# Nanobody substitutions against a stress-response A/B barrel protein

The binder covers a mostly helical surface of a bacterial stress-response A/B barrel domain-containing protein, where exposed prolines and other nonpolar side chains lie among acidic ones. All structures and outcomes here are computed predictions, not laboratory measurements.

Target sequence: MIKHIVLFKLADEAEGNSKTTNAAIIRQRLESLKELIPEIRKMEVLINHADAPAGNYDIMLDSEFCNLEDLEVYISHPEHQKVAAFIGKVRSERAAIDYEF

Starting nanobody: EVQLVESGGGVVQPGGSLRLSCAASGFTDRTGPMYWYRQAAGIERELIAYIKYDGKAHYVDSVKGRFTISRDNSENTMYLQMNSLRAEDTGLYYCARLEKNEDSDDDEDNYIIHWGQGTLVTVSS

In silico complex, binder last:
């Protein structure tokens, strides 16, 4: 199994929305991909606690795949690319780790 | 030069069948997934099915049990067998394939989407 974890820091305002609104849009769009991309075994989007330090990342993607080939199918998937394009417009930082478990 | 050419569209009655083809050429990596999308008038393109190089296929619920996707890796060609066609299946059918962007040094994955011209399927009573 492969764990794919991604952290995003969001701009305070982007695409005409607040950081909070953009986080909710990202969560909805990422989690909806599970209906279209069966290679996704787990997909959760978690939001930094409102009282956590402001320097923390704002959202975390916690996802799982059977193997690296299936992760590649997800990453390259046209429906994922649409969501990634939106995230690119509203995020300021990204960090990721992929590991076997 | 990469190219995707769809064929096999036409006019059929409800309950009829059609077989679409998508011939791919010019791709350096021939092992990537291939996708079928359709576009009804006034709607954005929607994914309907895709197939991996090993032949494993995936379908959206609206076409499961009626459509069968397959590929011939030696001919670099994908097919869509459409059975039990309905009026709501009317639309322009596109194949798609992604090419990894070689110039991306970012941590982000970066792909170029290649589309065919589309083949029209009309299901009319």
């Amino acid at each position: 199994m492969i764990k794919h974890i991604v952290l995003f820091k969001l701009a305070d305002e982007a695409e005409g929305n607040s950081k909070t609104t953009n986080a909710a849009i990202i969560r909805q769009r990422l989690e909806s991909l599970k209906e279209l991309i069966p290679e996704i075994r787990k997909m959760e989007v978690l939001i930094n606690h409102a009282d956590a330090p402001a320097g923390n990342y704002d959202i975390m993607l916690d996802s799982e795949f059977c193997n690296l080939e299936d992760l590649e199918v997800y990453i390259s998937h046209p429906e994922h690319q649409k969501v990634a394009a939106f995230i690119g417009k509203v995020r300021s930082e990204r960090a990721a780790i992929d590991y076997e478990f | 030069e990469v190219q995707l050419v769809e064929s096999g569209g036409g006019v059929v009655q409800p309950g009829g069948s059609l077989r679409l083809s998508c011939a791919a050429s010019g791709f350096t990596d021939r092992t990537g997934p291939m996708y079928w999308y359709r576009q009804a008038a006034g709607i954005e393109r929607e994914l309907i099915a895709y197939i991996k190089y090993d032949g494993k296929a995936h379908y959206v619920d609206s076409v499961k049990g009626r459509f069968t996707i397959s590929r011939d890796n030696s001919e670099n060609t994908m097919y869509l067998q459409m059975n039990s066609l309905r009026a709501e299946d009317t639309g322009l059918y596109y194949c798609a394939r992604l090419e990894k962007n070689e110039d991306s040094d970012d941590d982000e994955d970066n792909y170029i989407i290649h589309w065919g011209q589309g083949t029209l399927v009309t299901v009319s009573s």

Numbering runs sequentially along each chain rather than by an antibody scheme. Substitutions are always in the binder, and each variant is built on and compared with the current lead, initially the starting nanobody.

## Y35D and Y50R

Tyr35 in CDR1 rests on target His77 and Pro78. Tyr50 in CDR2 touches target Pro38 and His77 and hydrogen-bonds to Glu39. What happens when both become charged?

Result: The variant ranks lower. It cannot be placed reliably, perhaps because charges suit this ring-lined patch poorly.

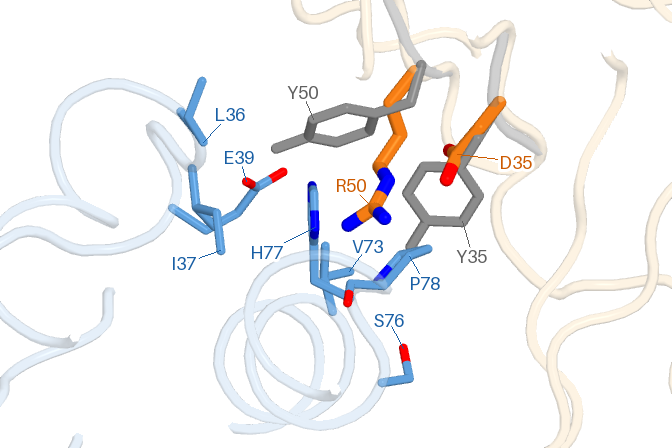
Y35D and Y50R overlaid on the earlier pose near target Glu39, His77 and Pro78, with old side chains gray, new ones orange and target residues blue. Dashes in these pictures mark polar contacts in a single prediction; some don't hold up in repeat predictions, and the text doesn't count them.

## Y35W and Y50A

How do tryptophan and alanine fare at those same positions beside target His77?

Result: The rank is about unchanged. Trp35 keeps both tyrosine contacts, while Ala50 makes no lasting one, suggesting that Tyr50 is dispensable in this pairing.

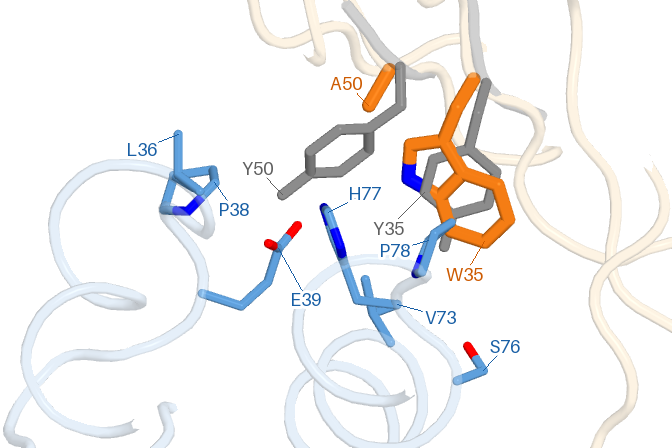
Y35W and Y50A near target Pro38, His77 and Pro78.

## Y35F and Y111F

Tyr111 in CDR3 hydrogen-bonds to target Glu72 and touches Ile75, Ser76 and Gln81. What if it and Tyr35 lose their hydroxyls?

Result: Little change in binding is expected. The binder shifts, putting Phe35 against target Val73 and Ser76, and Phe111 against Glu72 and Ile75. New packing may offset lost hydrogen bonds.

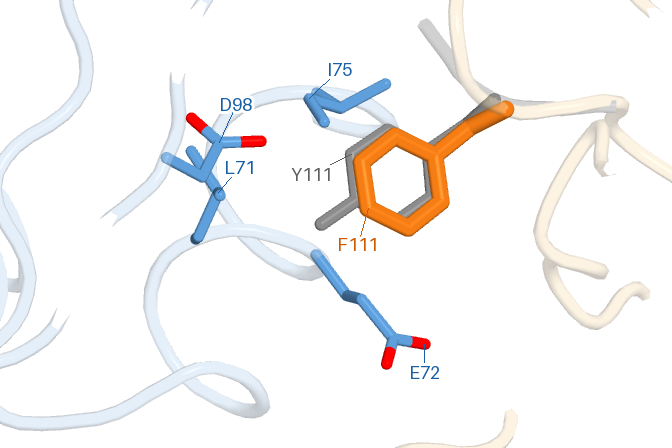
Y111F near target Glu72 and Ile75, with the old binder overlaid on the new pose.

## Y35T and L98R

Leu98 in CDR3 touches target Ser76 and shares Pro78 with Tyr35. How do polar replacements for both fare?

Result: They are expected to hurt. No dependable pose emerges, possibly because the proline needs nonpolar neighbours.

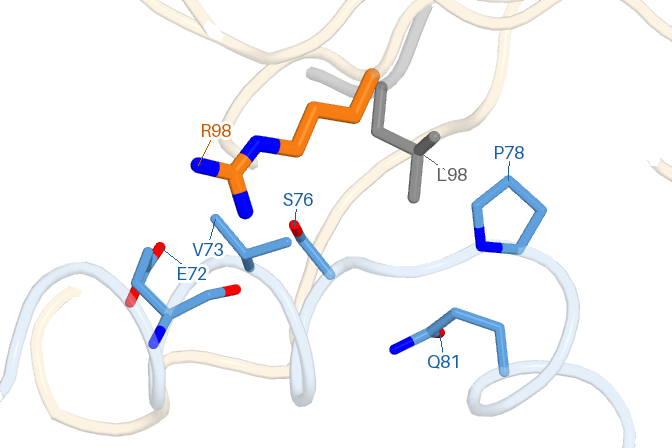
L98R overlaid on the earlier pose near target Ser76 and Pro78.

## K56R and D109N

Lys56 in CDR2 has no stable partner, and Asp109 in CDR3 grazes target Ile75 and Gln81. What do arginine and asparagine change?

Result: The pair is predicted to improve binding and becomes the current lead. Arg56 forms a salt bridge with target Asp70, Asn109 meets target Ala84, and binder Glu108 gains contacts with His80 and Gln81. Charge pairing and a better-seated CDR3 may both contribute.

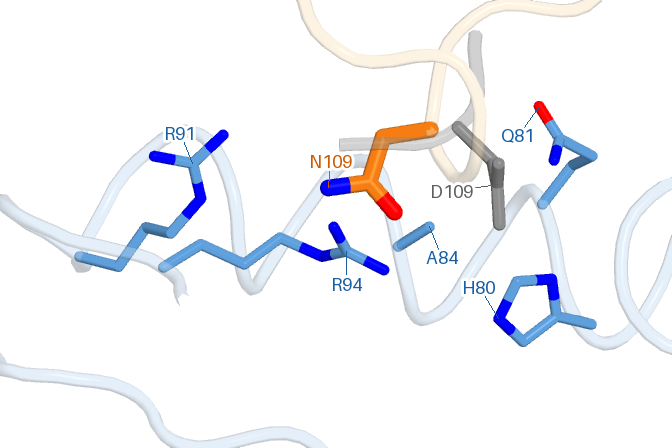
D109N near target Gln81 and Ala84, with the old binder overlaid on the new pose.

## K52Y and D107M

Lys52 in CDR2 forms salt bridges with target Glu39 and Asp70 and touches Val73. Asp107 in CDR3 brushes target Ile75. What if both become bulky and neutral?

Result: A weaker binder is expected. Tyr52 hydrogen-bonds to target Glu39 and still touches Val73, while Met107 only skims Ile75 and Arg94. The added bulk may give too little in return for the lost salt bridges.

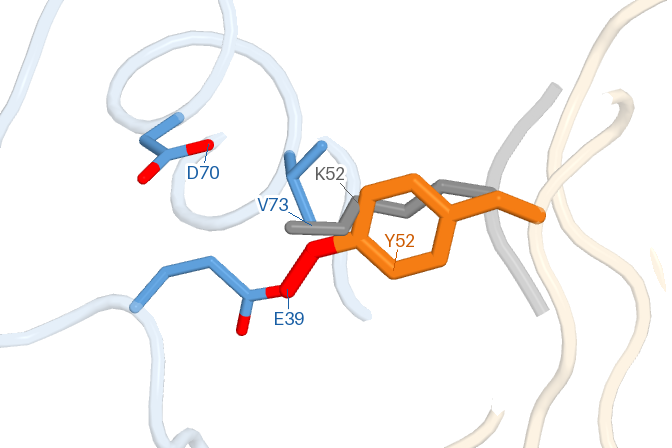
K52Y near target Glu39, Asp70 and Val73.

## Y50H and Y111L

Tyr50 and Tyr111 hydrogen-bond to target Glu39 and Glu72, respectively. What follows when both shrink?

Result: This variant ranks far lower and has no reliable pose. Disturbing two anchors together may be the cause, since each is replaceable in another pairing.

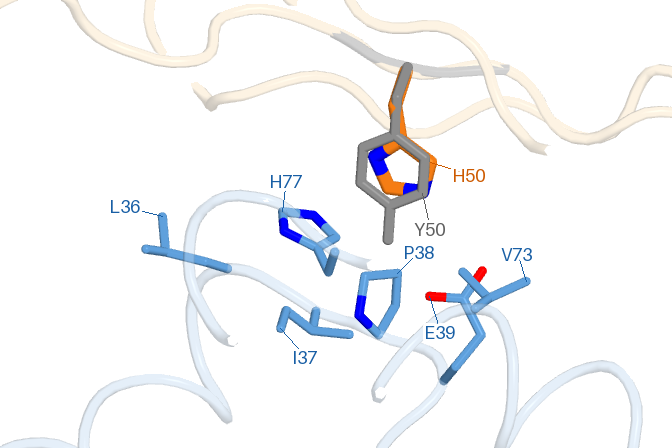
Y50H overlaid on the earlier pose near target Glu39 and His77.

## D107R and Y111R

Asp107 grazes target Ile75, while Tyr111 lies against it and bonds to Glu72 and Gln81. How do two arginines fare?

Result: They are predicted to impair binding. Arg111 pairs with target Glu72, but Arg107 finds no steady partner. Binder Tyr35 leaves His77 and Pro78, and framework Tyr37 loses its hydrogen bond to target Glu79, which probably outweighs the new salt bridge.

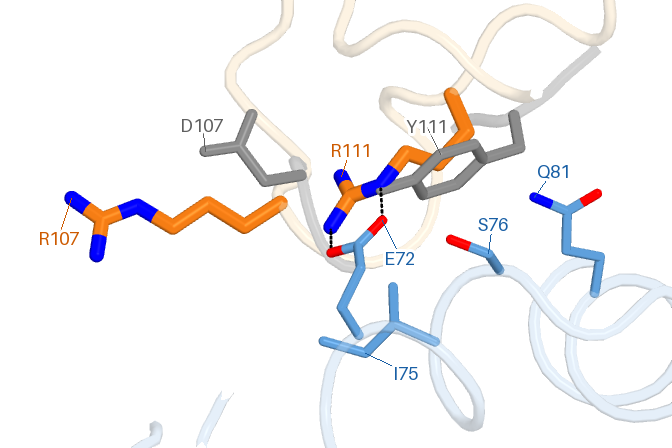
D107R and Y111R with target Glu72, Ile75 and Gln81.

## Y35L and D106W

Tyr35 covers target His77 and Pro78, and Asp106 in CDR3 forms a salt bridge with target Arg91. What do hydrophobic replacements do?

Result: A much weaker binder is expected, and its placement is uncertain. Losing the aromatic ring, the salt bridge or both could be responsible.

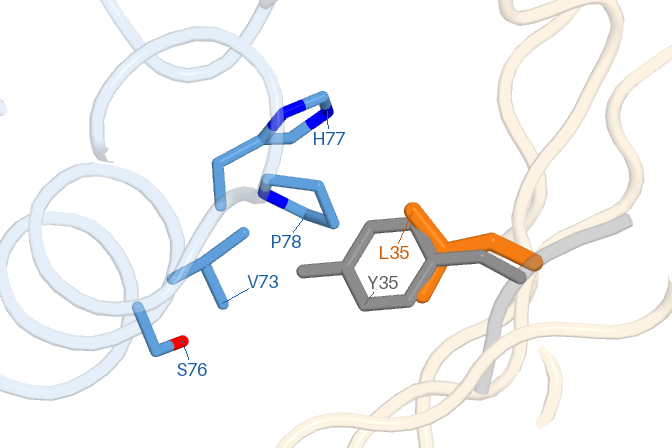
Y35L near target His77 and Pro78.

## L98Y and Y111Q

Leu98 and Tyr111 both touch target Ser76. What if the first gains a ring and the second loses one?

Result: The ranking holds roughly level. In a shifted pose, Tyr98 touches target Ser76 and Gln111 hydrogen-bonds to it. New packing by binder Pro33 and Leu47 may compensate for contacts lost by Tyr35 and Tyr37.

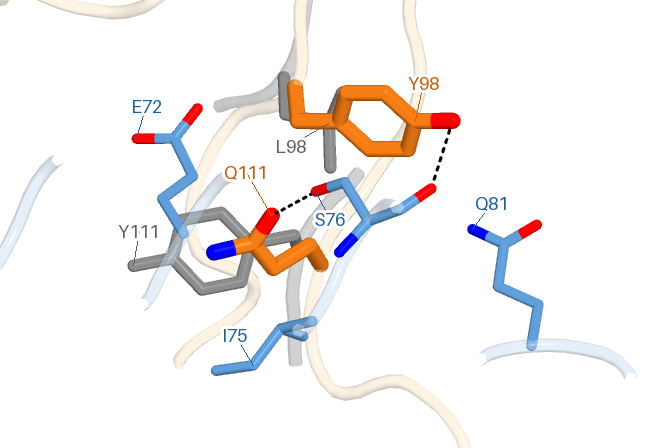
L98Y and Y111Q near target Ile75 and Ser76, with the old binder overlaid on the new pose.

## P33L and R56N

Pro33 in CDR1 sits against target Val73, and Arg56 pairs with target Asp70. How do leucine and asparagine compare?

Result: They are expected to hurt greatly, and no trustworthy pose appears. Asparagine cannot keep the salt bridge, and removing proline may loosen CDR1.

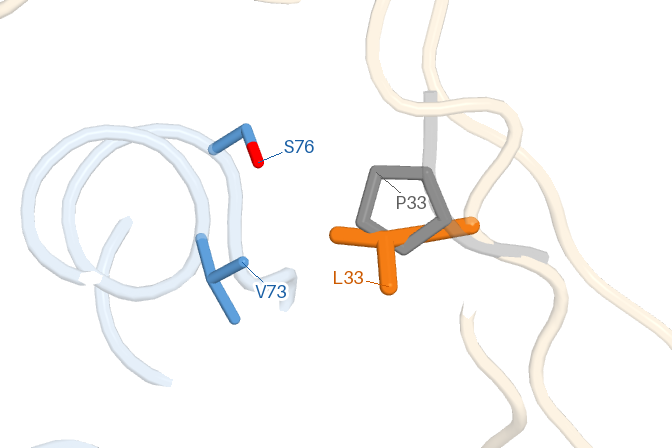
P33L near target Val73 and Ser76.

## H58I and L98V

His58 in CDR2 touches target Pro38, while Leu98 touches target Ser76 and Pro78. What do β-branched side chains do here?

Result: The variant ranks far higher and becomes the current lead. Both positions keep their partners, framework Leu47 reaches target Leu36, and binder Asn110 gains a backbone hydrogen bond with Gln81, though two contacts with target Val73 disappear. Compact nonpolar groups may fit the prolines better, but neither substitution can be credited alone.

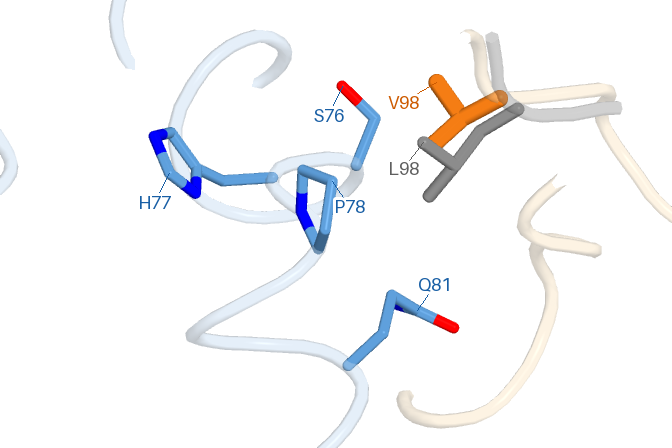
L98V near target Ser76 and Pro78.

## I58L and I113M

Ile58 rests on target Pro38, and Ile113 in CDR3 on target Pro78. What happens with other nonpolar shapes?

Result: The pair is predicted to impair binding severely. Both proline contacts persist and Leu58 adds target Leu36, but CDR3 loses a contact with target Ala85 and a backbone bond with Gln81. These changes hardly explain so large a drop, though branching may matter.

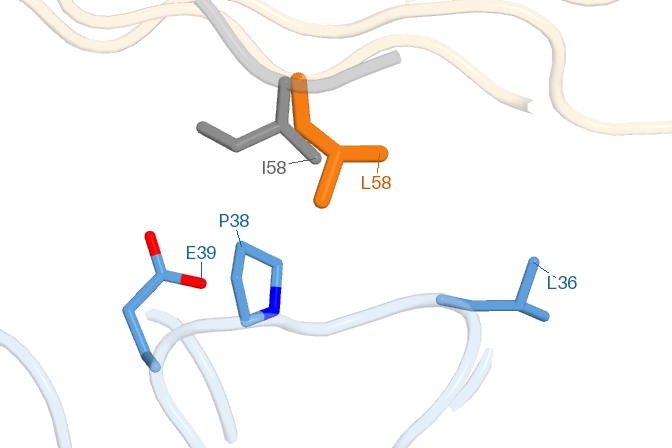
I58L near target Leu36 and Pro38.

## Y111Q and I113Y

Tyr111 bonds to target Glu72 and Gln81, while Ile113 touches target Pro78. How do glutamine and tyrosine fare together?

Result: They rank far lower. Gln111 touches only target Ile75, and Tyr113 bonds to the Ser76 backbone. The binder shifts, losing Tyr35 and Tyr37 contacts. Y111Q is tolerated alongside L98Y, so Tyr113 or the different background may be responsible.

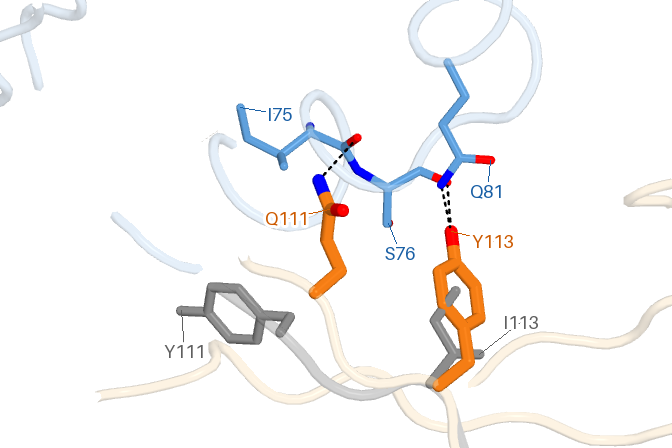
Y111Q and I113Y near target Ile75 and Ser76, with the old binder overlaid on the new pose.

## K52L and D107P

Lys52 pairs with target Glu39 and Asp70, and Asp107 now pairs with target Arg94. What if both turn nonpolar?

Result: A stronger binder is expected, and it becomes the current lead. Leu52 lies against target Val73 and Pro107 against target Arg94. Leucine may fit where tyrosine is too bulky, and proline may stiffen CDR3, offsetting the lost salt bridges.

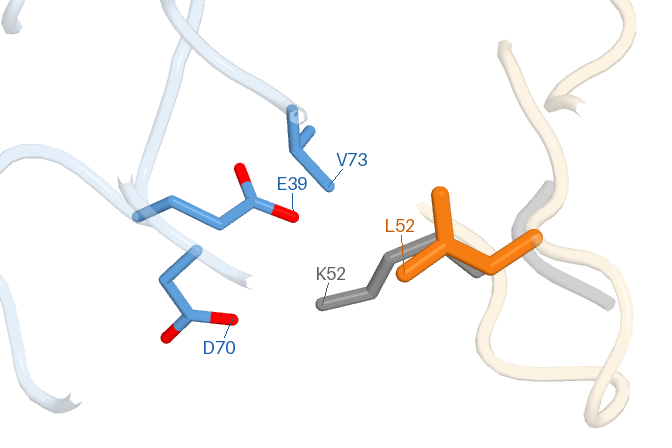
K52L near target Glu39, Asp70 and Val73.

## R56Y and V98L

Arg56 pairs with target Asp70, and Val98 touches target Pro78. What do tyrosine and a return to leucine bring?

Result: They are expected to hurt. Tyr56 has no lasting contact, while Leu98 touches target Ser76 and Pro78. The missing salt bridge, the longer leucine or both may account for this.

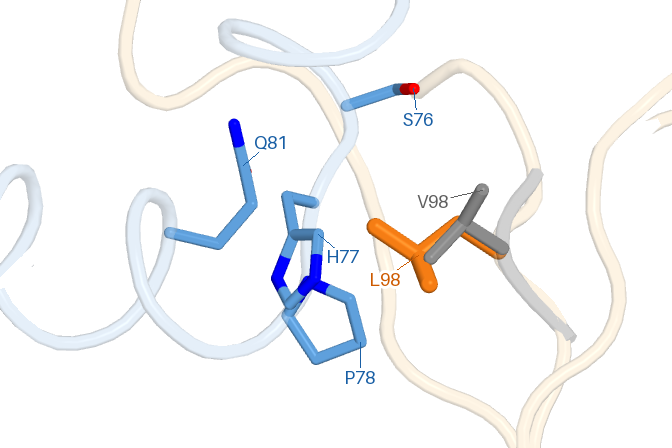
V98L near target Ser76 and Pro78.

## E108D and I113A

Glu108 in CDR3 hydrogen-bonds with target His80 and Gln81 and pairs with Arg94, while Ile113 covers target Pro78. What does shortening both do?

Result: The variant ranks far lower. The pose shifts, Asp108 pairs with target Arg91 instead, Ala113 has no steady partner, and binder Tyr37 leaves Glu79. Both replacements may lack the necessary reach.

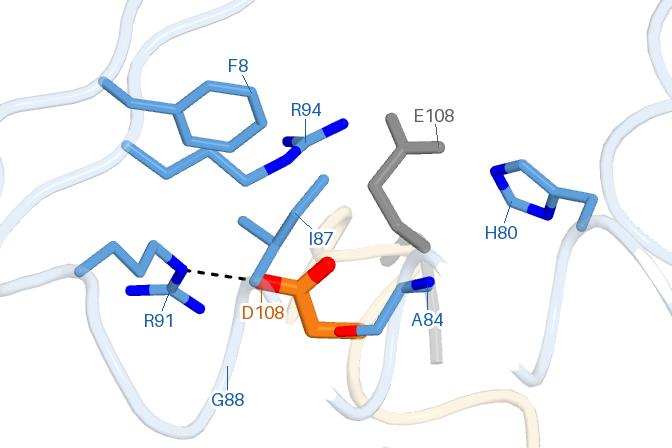
E108D near target His80, Arg91 and Arg94.

## The overall best design

The best design carries K56R, D109N, H58I, L98V, K52L and D107P. It ranks far higher than the start, with a confidently predicted interface.

Final sequence: EVQLVESGGGVVQPGGSLRLSCAASGFTDRTGPMYWYRQAAGIERELIAYILYDGRAIYVDSVKGRFTISRDNSENTMYLQMNSLRAEDTGLYYCARVEKNEDSDDPENNYIIHWGQGTLVTVSS

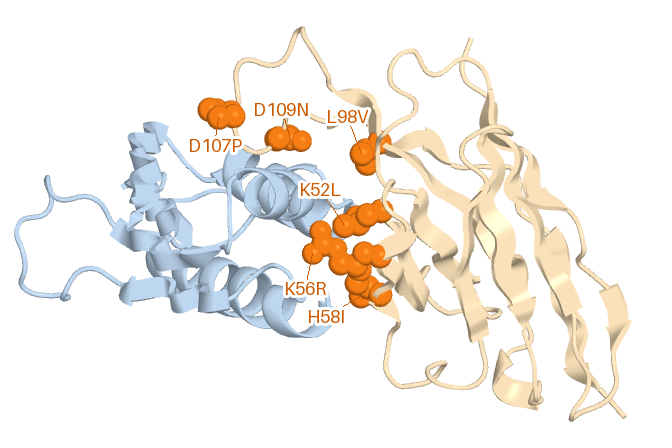
The final complex, with the target pale blue, the binder pale orange and side chains that differ from the start as orange spheres.

## What this target wants

Because substitutions come in pairs, single-position preferences are inferences. The predictions favor an aromatic residue at binder position 35 over target His77 and Pro78, with β-branched nonpolar residues on the prolines: Ile58 on target Pro38, and Val98 and Ile113 on target Pro78. Binder Leu52 and Pro107 add compact packing.

Around this core, they favor Tyr37, Tyr50 and Tyr111 hydrogen-bonding to target Glu79, Glu39 and Glu72, although the latter two tyrosines are sometimes replaceable. They also favor Arg56 facing target Asp70, acidic Asp106 and Glu108 facing target Arg91 and Arg94, neutral Asn109 on target Ala84, and backbone hydrogen bonds between CDR3 and target Gln81.

The predictions argue against nonaromatic residues at binder position 35, replacing Ile113 or Arg56, and gaining a salt bridge at the expense of the central packing.